A phenylalanine in a surface loop is the most distinctive residue at this site on a 2Fe-2S ferredoxin from Alphaproteobacteria. It follows a short helix of acidic and greasy residues, and both face an 83-residue helical minibinder.

Target sequence: MPSVIFVKRDGSEVTIEADAGLSVMEIGRDNGIGLEGTCGGSLSCATCHVVVDEAWVEKTGAPSADEEDMLDLAFGLEDTSRLGCQIKMTDDLDGLKLRLPDDD

Starting binder: HRFERRRRRRRLERDARRMLRKLEKLREKVRDEEMAREARELRRRLRRAMRNPGGAEEYRERLKRLQRQLIRIYAIYLARRRQ

This is the structural model for those sequences.
């Protein structure tokens, strides 16, 4: 079972084991790390905004044009920002590390 | 923590400018009259907020409310484009 590492805003890390096929948004939302997903992954919100660790950017791939459009509306956008609902866990992403964006 | 508040304000201003640019592009693409009216009203509110931001926390809350409205309009636009 692959795992995801979430870095909270205080710098602490939470490792969550989750079935392949679940999105990062579903994993984070369902395990209480402070990640939302109010639209359920339909690209009609930006509440699942995560920042992908640079070591993982290539494996998570590039966002689609629709994801980029919605992501541009997120606060605290960073170079490796993604919407967590658009990243689905695979065995190749075991150990995927991301953090929550700065919440001014 | 004065430096953190100043950095927060600059970040909010950057986010607001990005929202305005996206809203301007949306207005160029929208053909539905009701959606166009909503986009125009949202633009007026956003520009007003940017001209008179007030305190950083209040500005953040106002921008968050405007952001949610812009996201709603944009999501409807995207959904209609897929049809």
């Amino acid at each position: 079972m692959p795992s995801v590492i979430f870095v909270k805003r205080d710098g602490s890390e939470v490792t969550i084991e989750a079935d392949a096929g679940l999105s990062v948004m579903e994993i984070g939302r369902d395990n209480g790390i402070g990640l939302e997903g109010t639209c359920g992954g339909s690209l009609s919100c930006a509440t699942c905004h995560v920042v992908v660790d640079e070591a993982w950017v290539e494996k998570t791939g590039a966002p689609s044009a629709d994801e980029e459009d919605m992501l541009d509306l997120a606060f605290g956008l960073e170079d490796t920002s993604r919407l967590g609902c658009q990243i689905k866990m695979t065995d190749d992403l075991d150990g995927l590390k991301l953090r929550l964006p700065d919440d001014d | 923590h004065r430096f953190e508040r100043r950095r927060r304000r600059r970040r909010l201003e950057r986010d607001a400018r990005r929202m305005l640019r996206k809203l301007e592009k949306l207005r160029e693409k929208v053909r539905d009259e009701e959606m166009a009216r909503e986009a125009r009203e949202l633009r007026r509110r956003l520009r007003r907020a940017m001209r008179n931001p007030g305190g950083a926390e209040e500005y953040r809350e106002r921008l968050k409310r405007l952001q949610r409205q812009l996201i709603r309009i944009y999501a409807i636009y995207l959904a209609r484009r897929r049809q």

All structures and binding effects here are predicted by computer, not measured in a laboratory. Each candidate makes one binder mutation in the working design, the best so far, and is compared with it.

## Candidate 1

Problem: Binder R81, on helix 3, forms a salt bridge with target D66. What does R81->K do?

Solution: The modelled interface is essentially unchanged, so R81 stays. Lysine makes the same bridge, suggesting that either positive side chain serves.

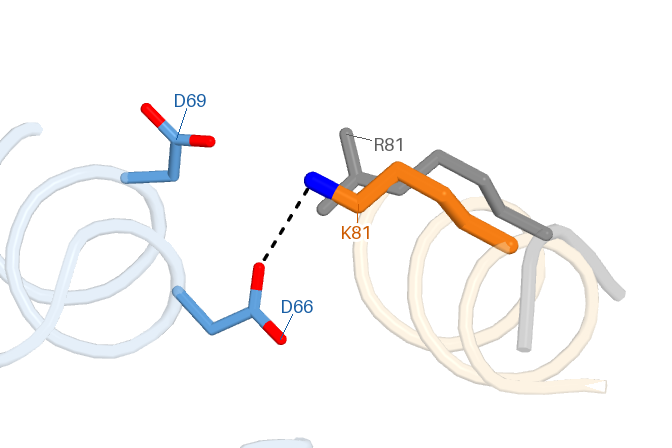
R81->K beside target D66 and D69, with the old side chain gray, the new one orange and target residues blue. Throughout, dashed lines are the polar contacts of just the one model drawn; the description keeps to bonds found in a majority of the models.

## Candidate 2

Problem: Binder K64, on helix 3, lies against the target's loop phenylalanine, F75. How does K64->A fare?

Solution: The modelled interface improves, and A64 enters the working design. Alanine still touches target F75, which gains binder R60 as a neighbour and loses binder M19. A smaller side chain may let the ring settle more comfortably.

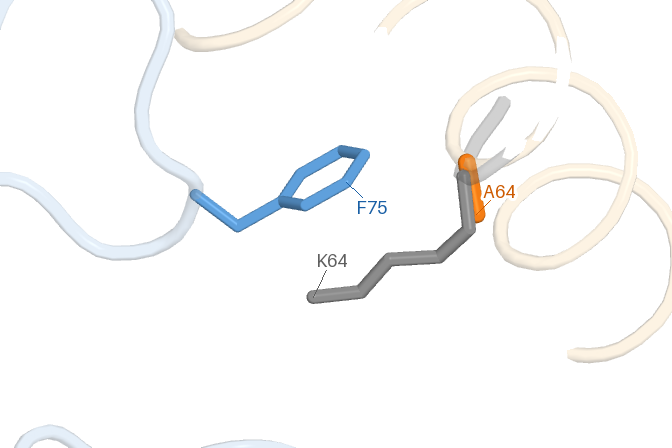
K64->A with target F75.

## Candidate 3

Problem: Binder A64 now meets target F75. What follows from A64->V?

Solution: The modelled interface deteriorates, and alanine remains. Valine also touches target F75, but the ring trades binder R60 back for M19. Like lysine, branched valine probably takes up room the ring needs.

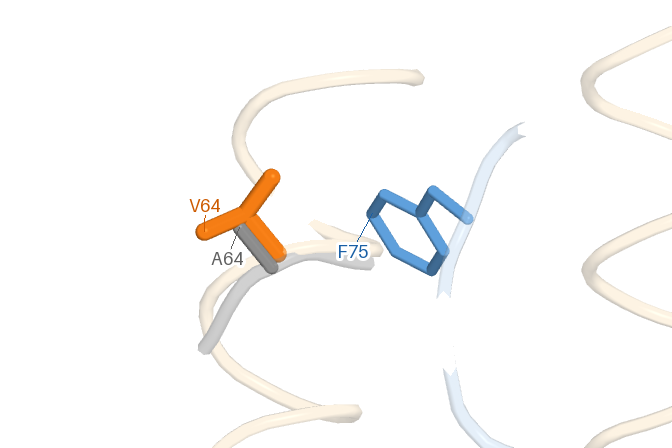
A64->V with target F75.

## Candidate 4

Problem: Binder R82, at the end of helix 3, pairs with the charge of target D66. What happens with R82->L?

Solution: The modelled interface holds level, and R82 is retained. Leucine finds no lasting partner, so this peripheral salt bridge seems to contribute little.

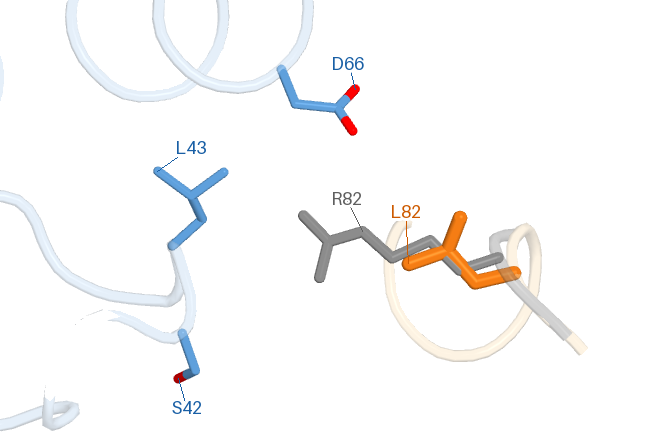
R82->L near target S42, L43 and D66.

## Candidate 5

Problem: Binder R18, on helix 1, hydrogen-bonds to the backbone of target D72 and A74 and rests against D72 and L77. How does R18->Y compare?

Solution: The modelled interface deteriorates sharply, and R18 stays. The binder can no longer be placed reliably. Arginine can donate hydrogen bonds to several backbone oxygens at once, which a neutral, rigid tyrosine presumably cannot reproduce.

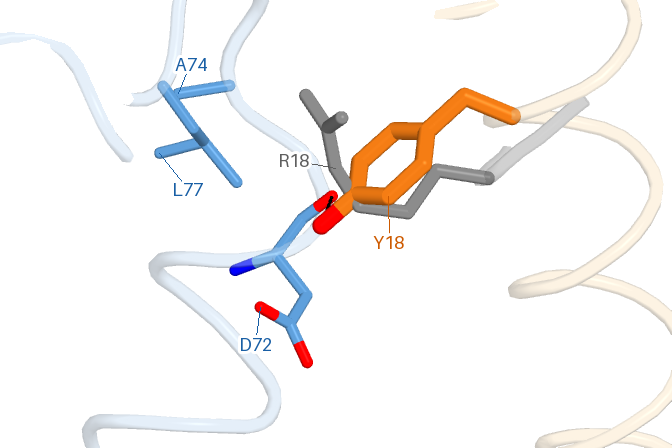
R18->Y with target D72, A74 and L77.

## Candidate 6

Problem: Binder D15, on helix 1, touches target F75 and hydrogen-bonds to the backbone of G76. What does D15->I bring?

Solution: A large deterioration of the modelled interface leaves D15 in place. Isoleucine touches target F75 but cannot make the hydrogen bond. Binder R8 also loses its backbone bond to target D104, and binder L63 loses target F75. The aspartate probably helps position the loop.

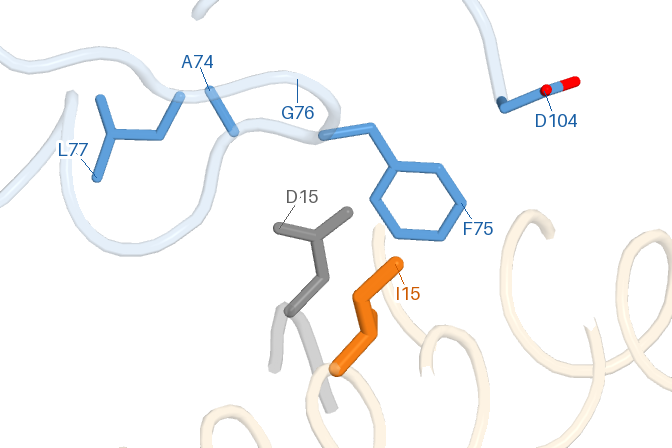
D15->I with target A74, F75, G76, L77 and D104.

## Candidate 7

Problem: Binder Y74, on helix 3, hydrogen-bonds to target D69 and leans on D69 and L73. What is the effect of Y74->I?

Solution: The modelled interface is about as good as before, and Y74 remains. Isoleucine lies against target M70 and L73, while binder L78 reaches target D69. This packing may offset the missing hydrogen bond.

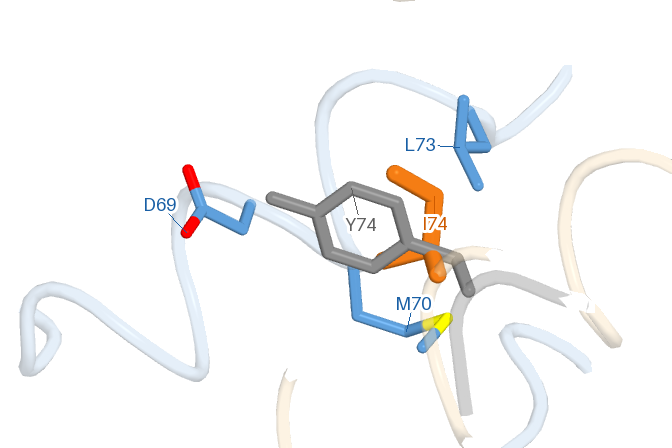
Y74->I with target D69, M70 and L73.

## Candidate 8

Problem: Binder Q67, on helix 3, hydrogen-bonds to the backbone of target L73 and contacts F75. Where does Q67->M lead?

Solution: The modelled interface deteriorates, so Q67 stays. Methionine touches target L73, A74 and F75, and binder L12 gains contact with that ring. The added packing apparently cannot replace the amide's hydrogen bond.

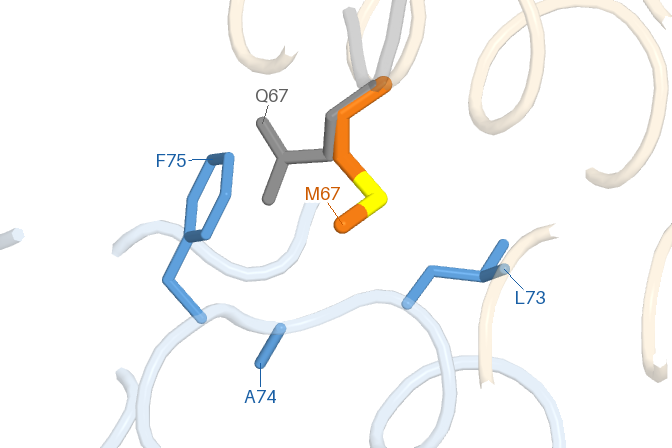
Q67->M with target L73, A74 and F75.

## Candidate 9

Problem: Binder I71, on helix 3, sits against target M70 and L73. What comes of I71->K?

Solution: The modelled interface deteriorates severely, and I71 is kept. No dependable bound arrangement emerges. Burying a charge against these greasy side chains is the likely cost.

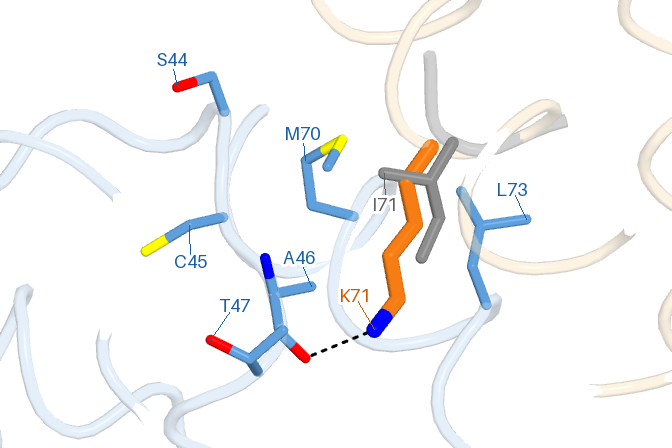
I71->K with target S44, C45, A46, T47, M70 and L73.

## Candidate 10

Problem: Binder L70, on helix 3, contacts target L73. How does L70->F perform?

Solution: L70 stays, because the modelled interface deteriorates. Phenylalanine still meets target L73, but binder R60 and A64 lose target F75. Binder M19 regains that ring and binder R81 bridges to target D69. The extra bulk may shift helix 3 out of position.

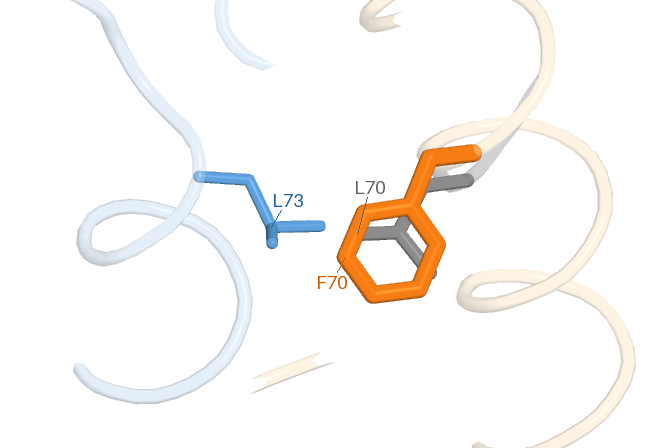
L70->F with target L73.

## Candidate 11

Problem: Binder I71 covers target M70 and L73. What about I71->L?

Solution: There is no appreciable change in the modelled interface, and I71 remains. Leucine keeps both contacts and adds target C45 and A46. Taken with the lysine result, this suggests that hydrophobic character matters more here than exact branching.

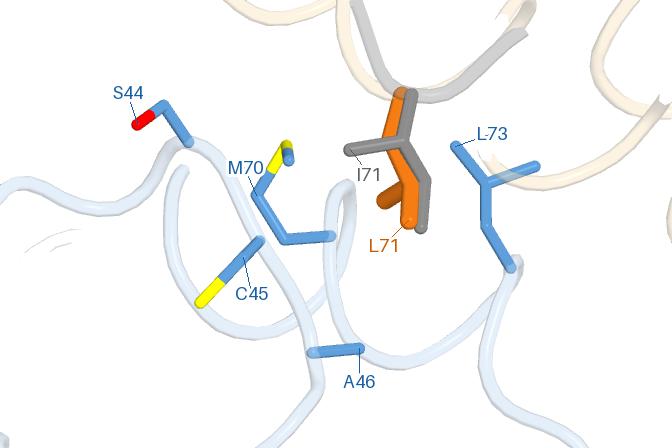
I71->L with target S44, C45, A46, M70 and L73.

## Candidate 12

Problem: Binder A75, on helix 3, touches S44 in a target loop. What does A75->M do?

Solution: The modelled interface improves, and M75 is carried forward. Methionine has the same partner, target S44. Elsewhere, binder R11 and R60 gain backbone hydrogen bonds to target D102 and D103 respectively, while binder R81 loses its bridge to target D66. The longer side chain may adjust how the binder sits, though its own contacts do not explain the gain.

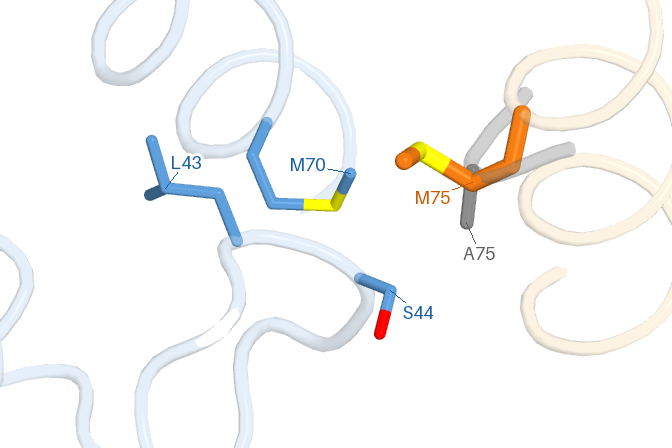
A75->M with target L43, S44 and M70.

## Candidate 13

Problem: Binder M19, on helix 1, only grazes target L73 and F75. What results from M19->T?

Solution: The modelled interface deteriorates greatly, with no trustworthy placement of the binder, so M19 stays. Short, polar threonine may leave a gap beside these hydrophobic residues, and it also suits a helix less well.

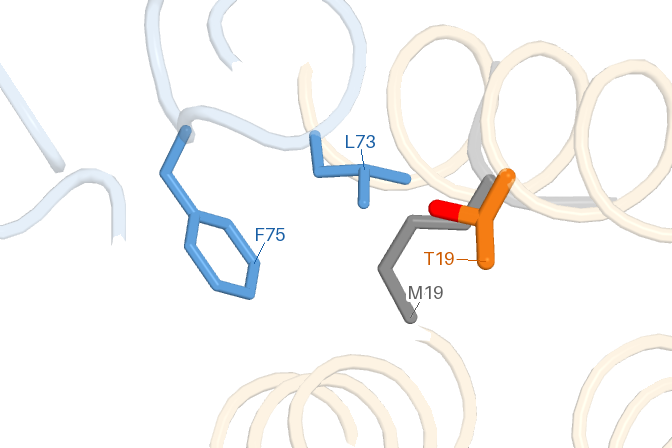
M19->T with target L73 and F75.

## Candidate 14

Problem: Binder Y59, on helix 3, makes no persistent contact with the target. How does Y59->M turn out?

Solution: The modelled interface neither improves nor deteriorates noticeably, and Y59 is retained. Methionine also stays clear of the target. Binder L12 gains target F75, binder K22 loses packing against target D72, and binder R60 exchanges contact with target D104 for a salt bridge to D103. These shifts seem to have little net effect.

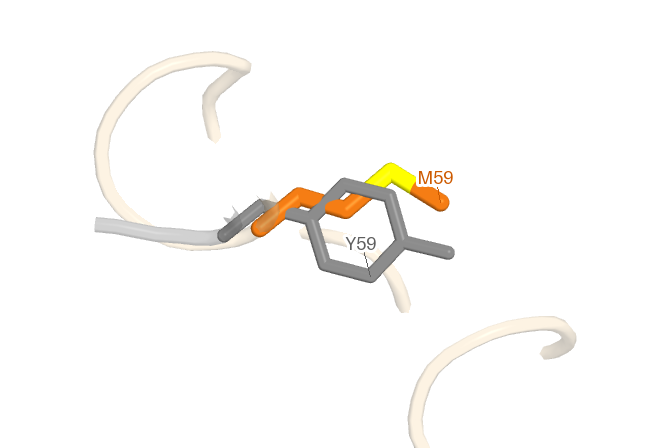
Y59->M, with no target residue near enough to be drawn.

## Candidate 15

Problem: Binder Q67 bonds to the backbone of target L73 and borders F75. What happens with Q67->D?

Solution: The modelled interface deteriorates drastically, and Q67 remains. The complex has no reliable predicted arrangement. Like methionine, aspartate cannot donate a hydrogen bond to a backbone oxygen, and its charge on an acidic target probably adds a further penalty.

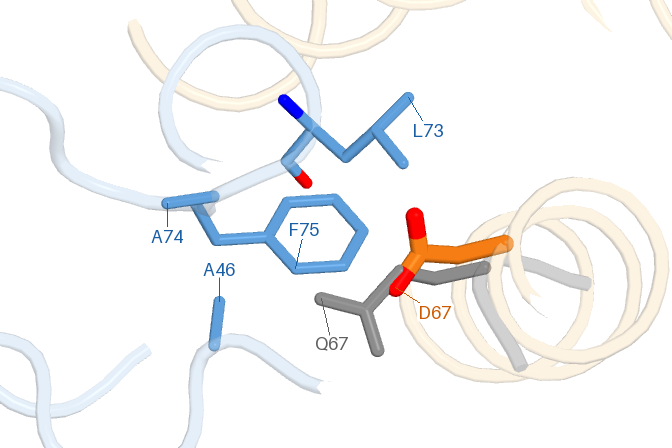
Q67->D with target A46, L73, A74 and F75.

## Candidate 16

Problem: Binder M19 makes only glancing contact with target L73 and F75. What follows from M19->F?

Solution: The modelled interface improves, and F19 joins the working design. The ring presses against target L73, A74 and F75, and binder L12 also gains target F75. Phenylalanine seems to fill space that methionine occupies loosely and threonine would leave open.

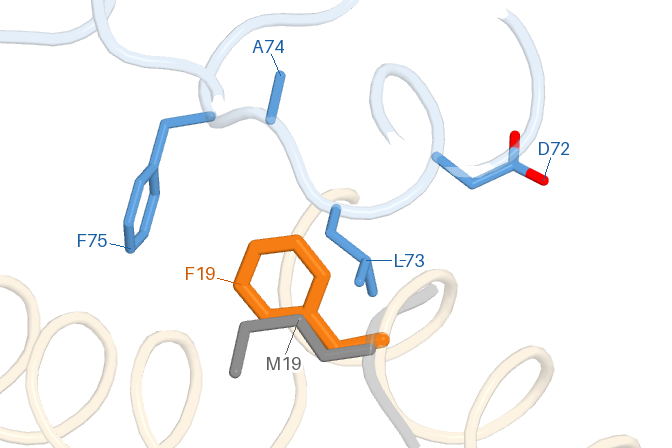
M19->F with target D72, L73, A74 and F75.

## Candidate 17

Problem: Binder F19 rests on target L73, A74 and F75. How does F19->L compare?

Solution: The modelled interface deteriorates, so F19 stays. Leucine keeps target L73 and F75 but misses A74. Binder L12 loses target F75, and binder R18 loses its backbone bonds to target D72 and A74. Hydrophobicity alone appears insufficient without the ring's size and shape.

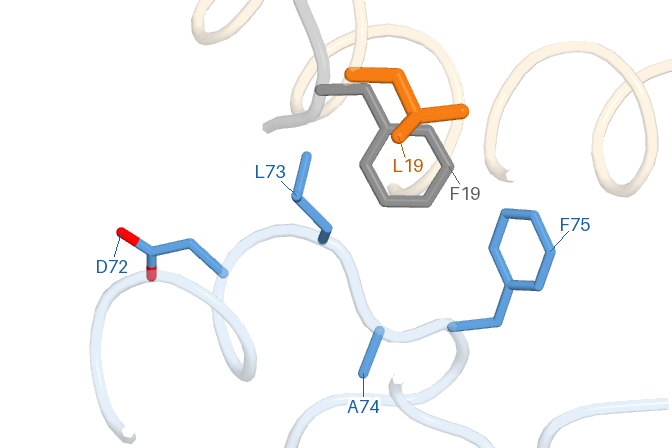
F19->L with target D72, L73, A74 and F75.

## What the target wants

The best design is candidate 16, carrying M19->F/K64->A/A75->M. Its modelled interface is greatly improved over the start and is predicted with confidence.

Final binder: HRFERRRRRRRLERDARRFLRKLEKLREKVRDEEMAREARELRRRLRRAMRNPGGAEEYRERLARLQRQLIRIYMIYLARRRQ

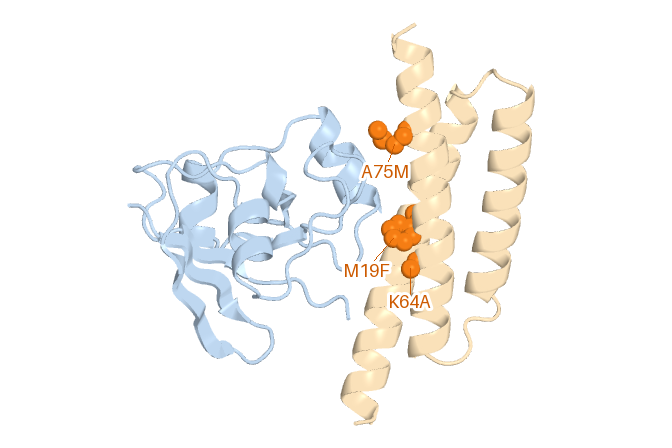
The final complex, with the target pale blue, the binder pale orange and side chains that differ from the start as orange spheres.

The predictions favor a close hydrophobic fit around target L73 and F75. On the binder, that means an aromatic ring at 19, a small alanine at 64, leucine at 70, and isoleucine or leucine at 71. Methionine is preferred to alanine at binder position 75, beside target S44.

They also favor polar side chains that grip the target's backbone: binder D15 to target G76, binder R18 to target D72 and A74, and binder Q67 to target L73. Binder R8, R11 and K22 form salt bridges with target aspartates in the model, but no candidate tests them. Binder positions 59, 74, 81 and 82 tolerate the substitutions tried.

The predictions argue against trading those backbone hydrogen bonds for extra packing, placing aspartate at binder position 67 or lysine at 71, crowding 64 or 70, and shrinking the side chain at 19.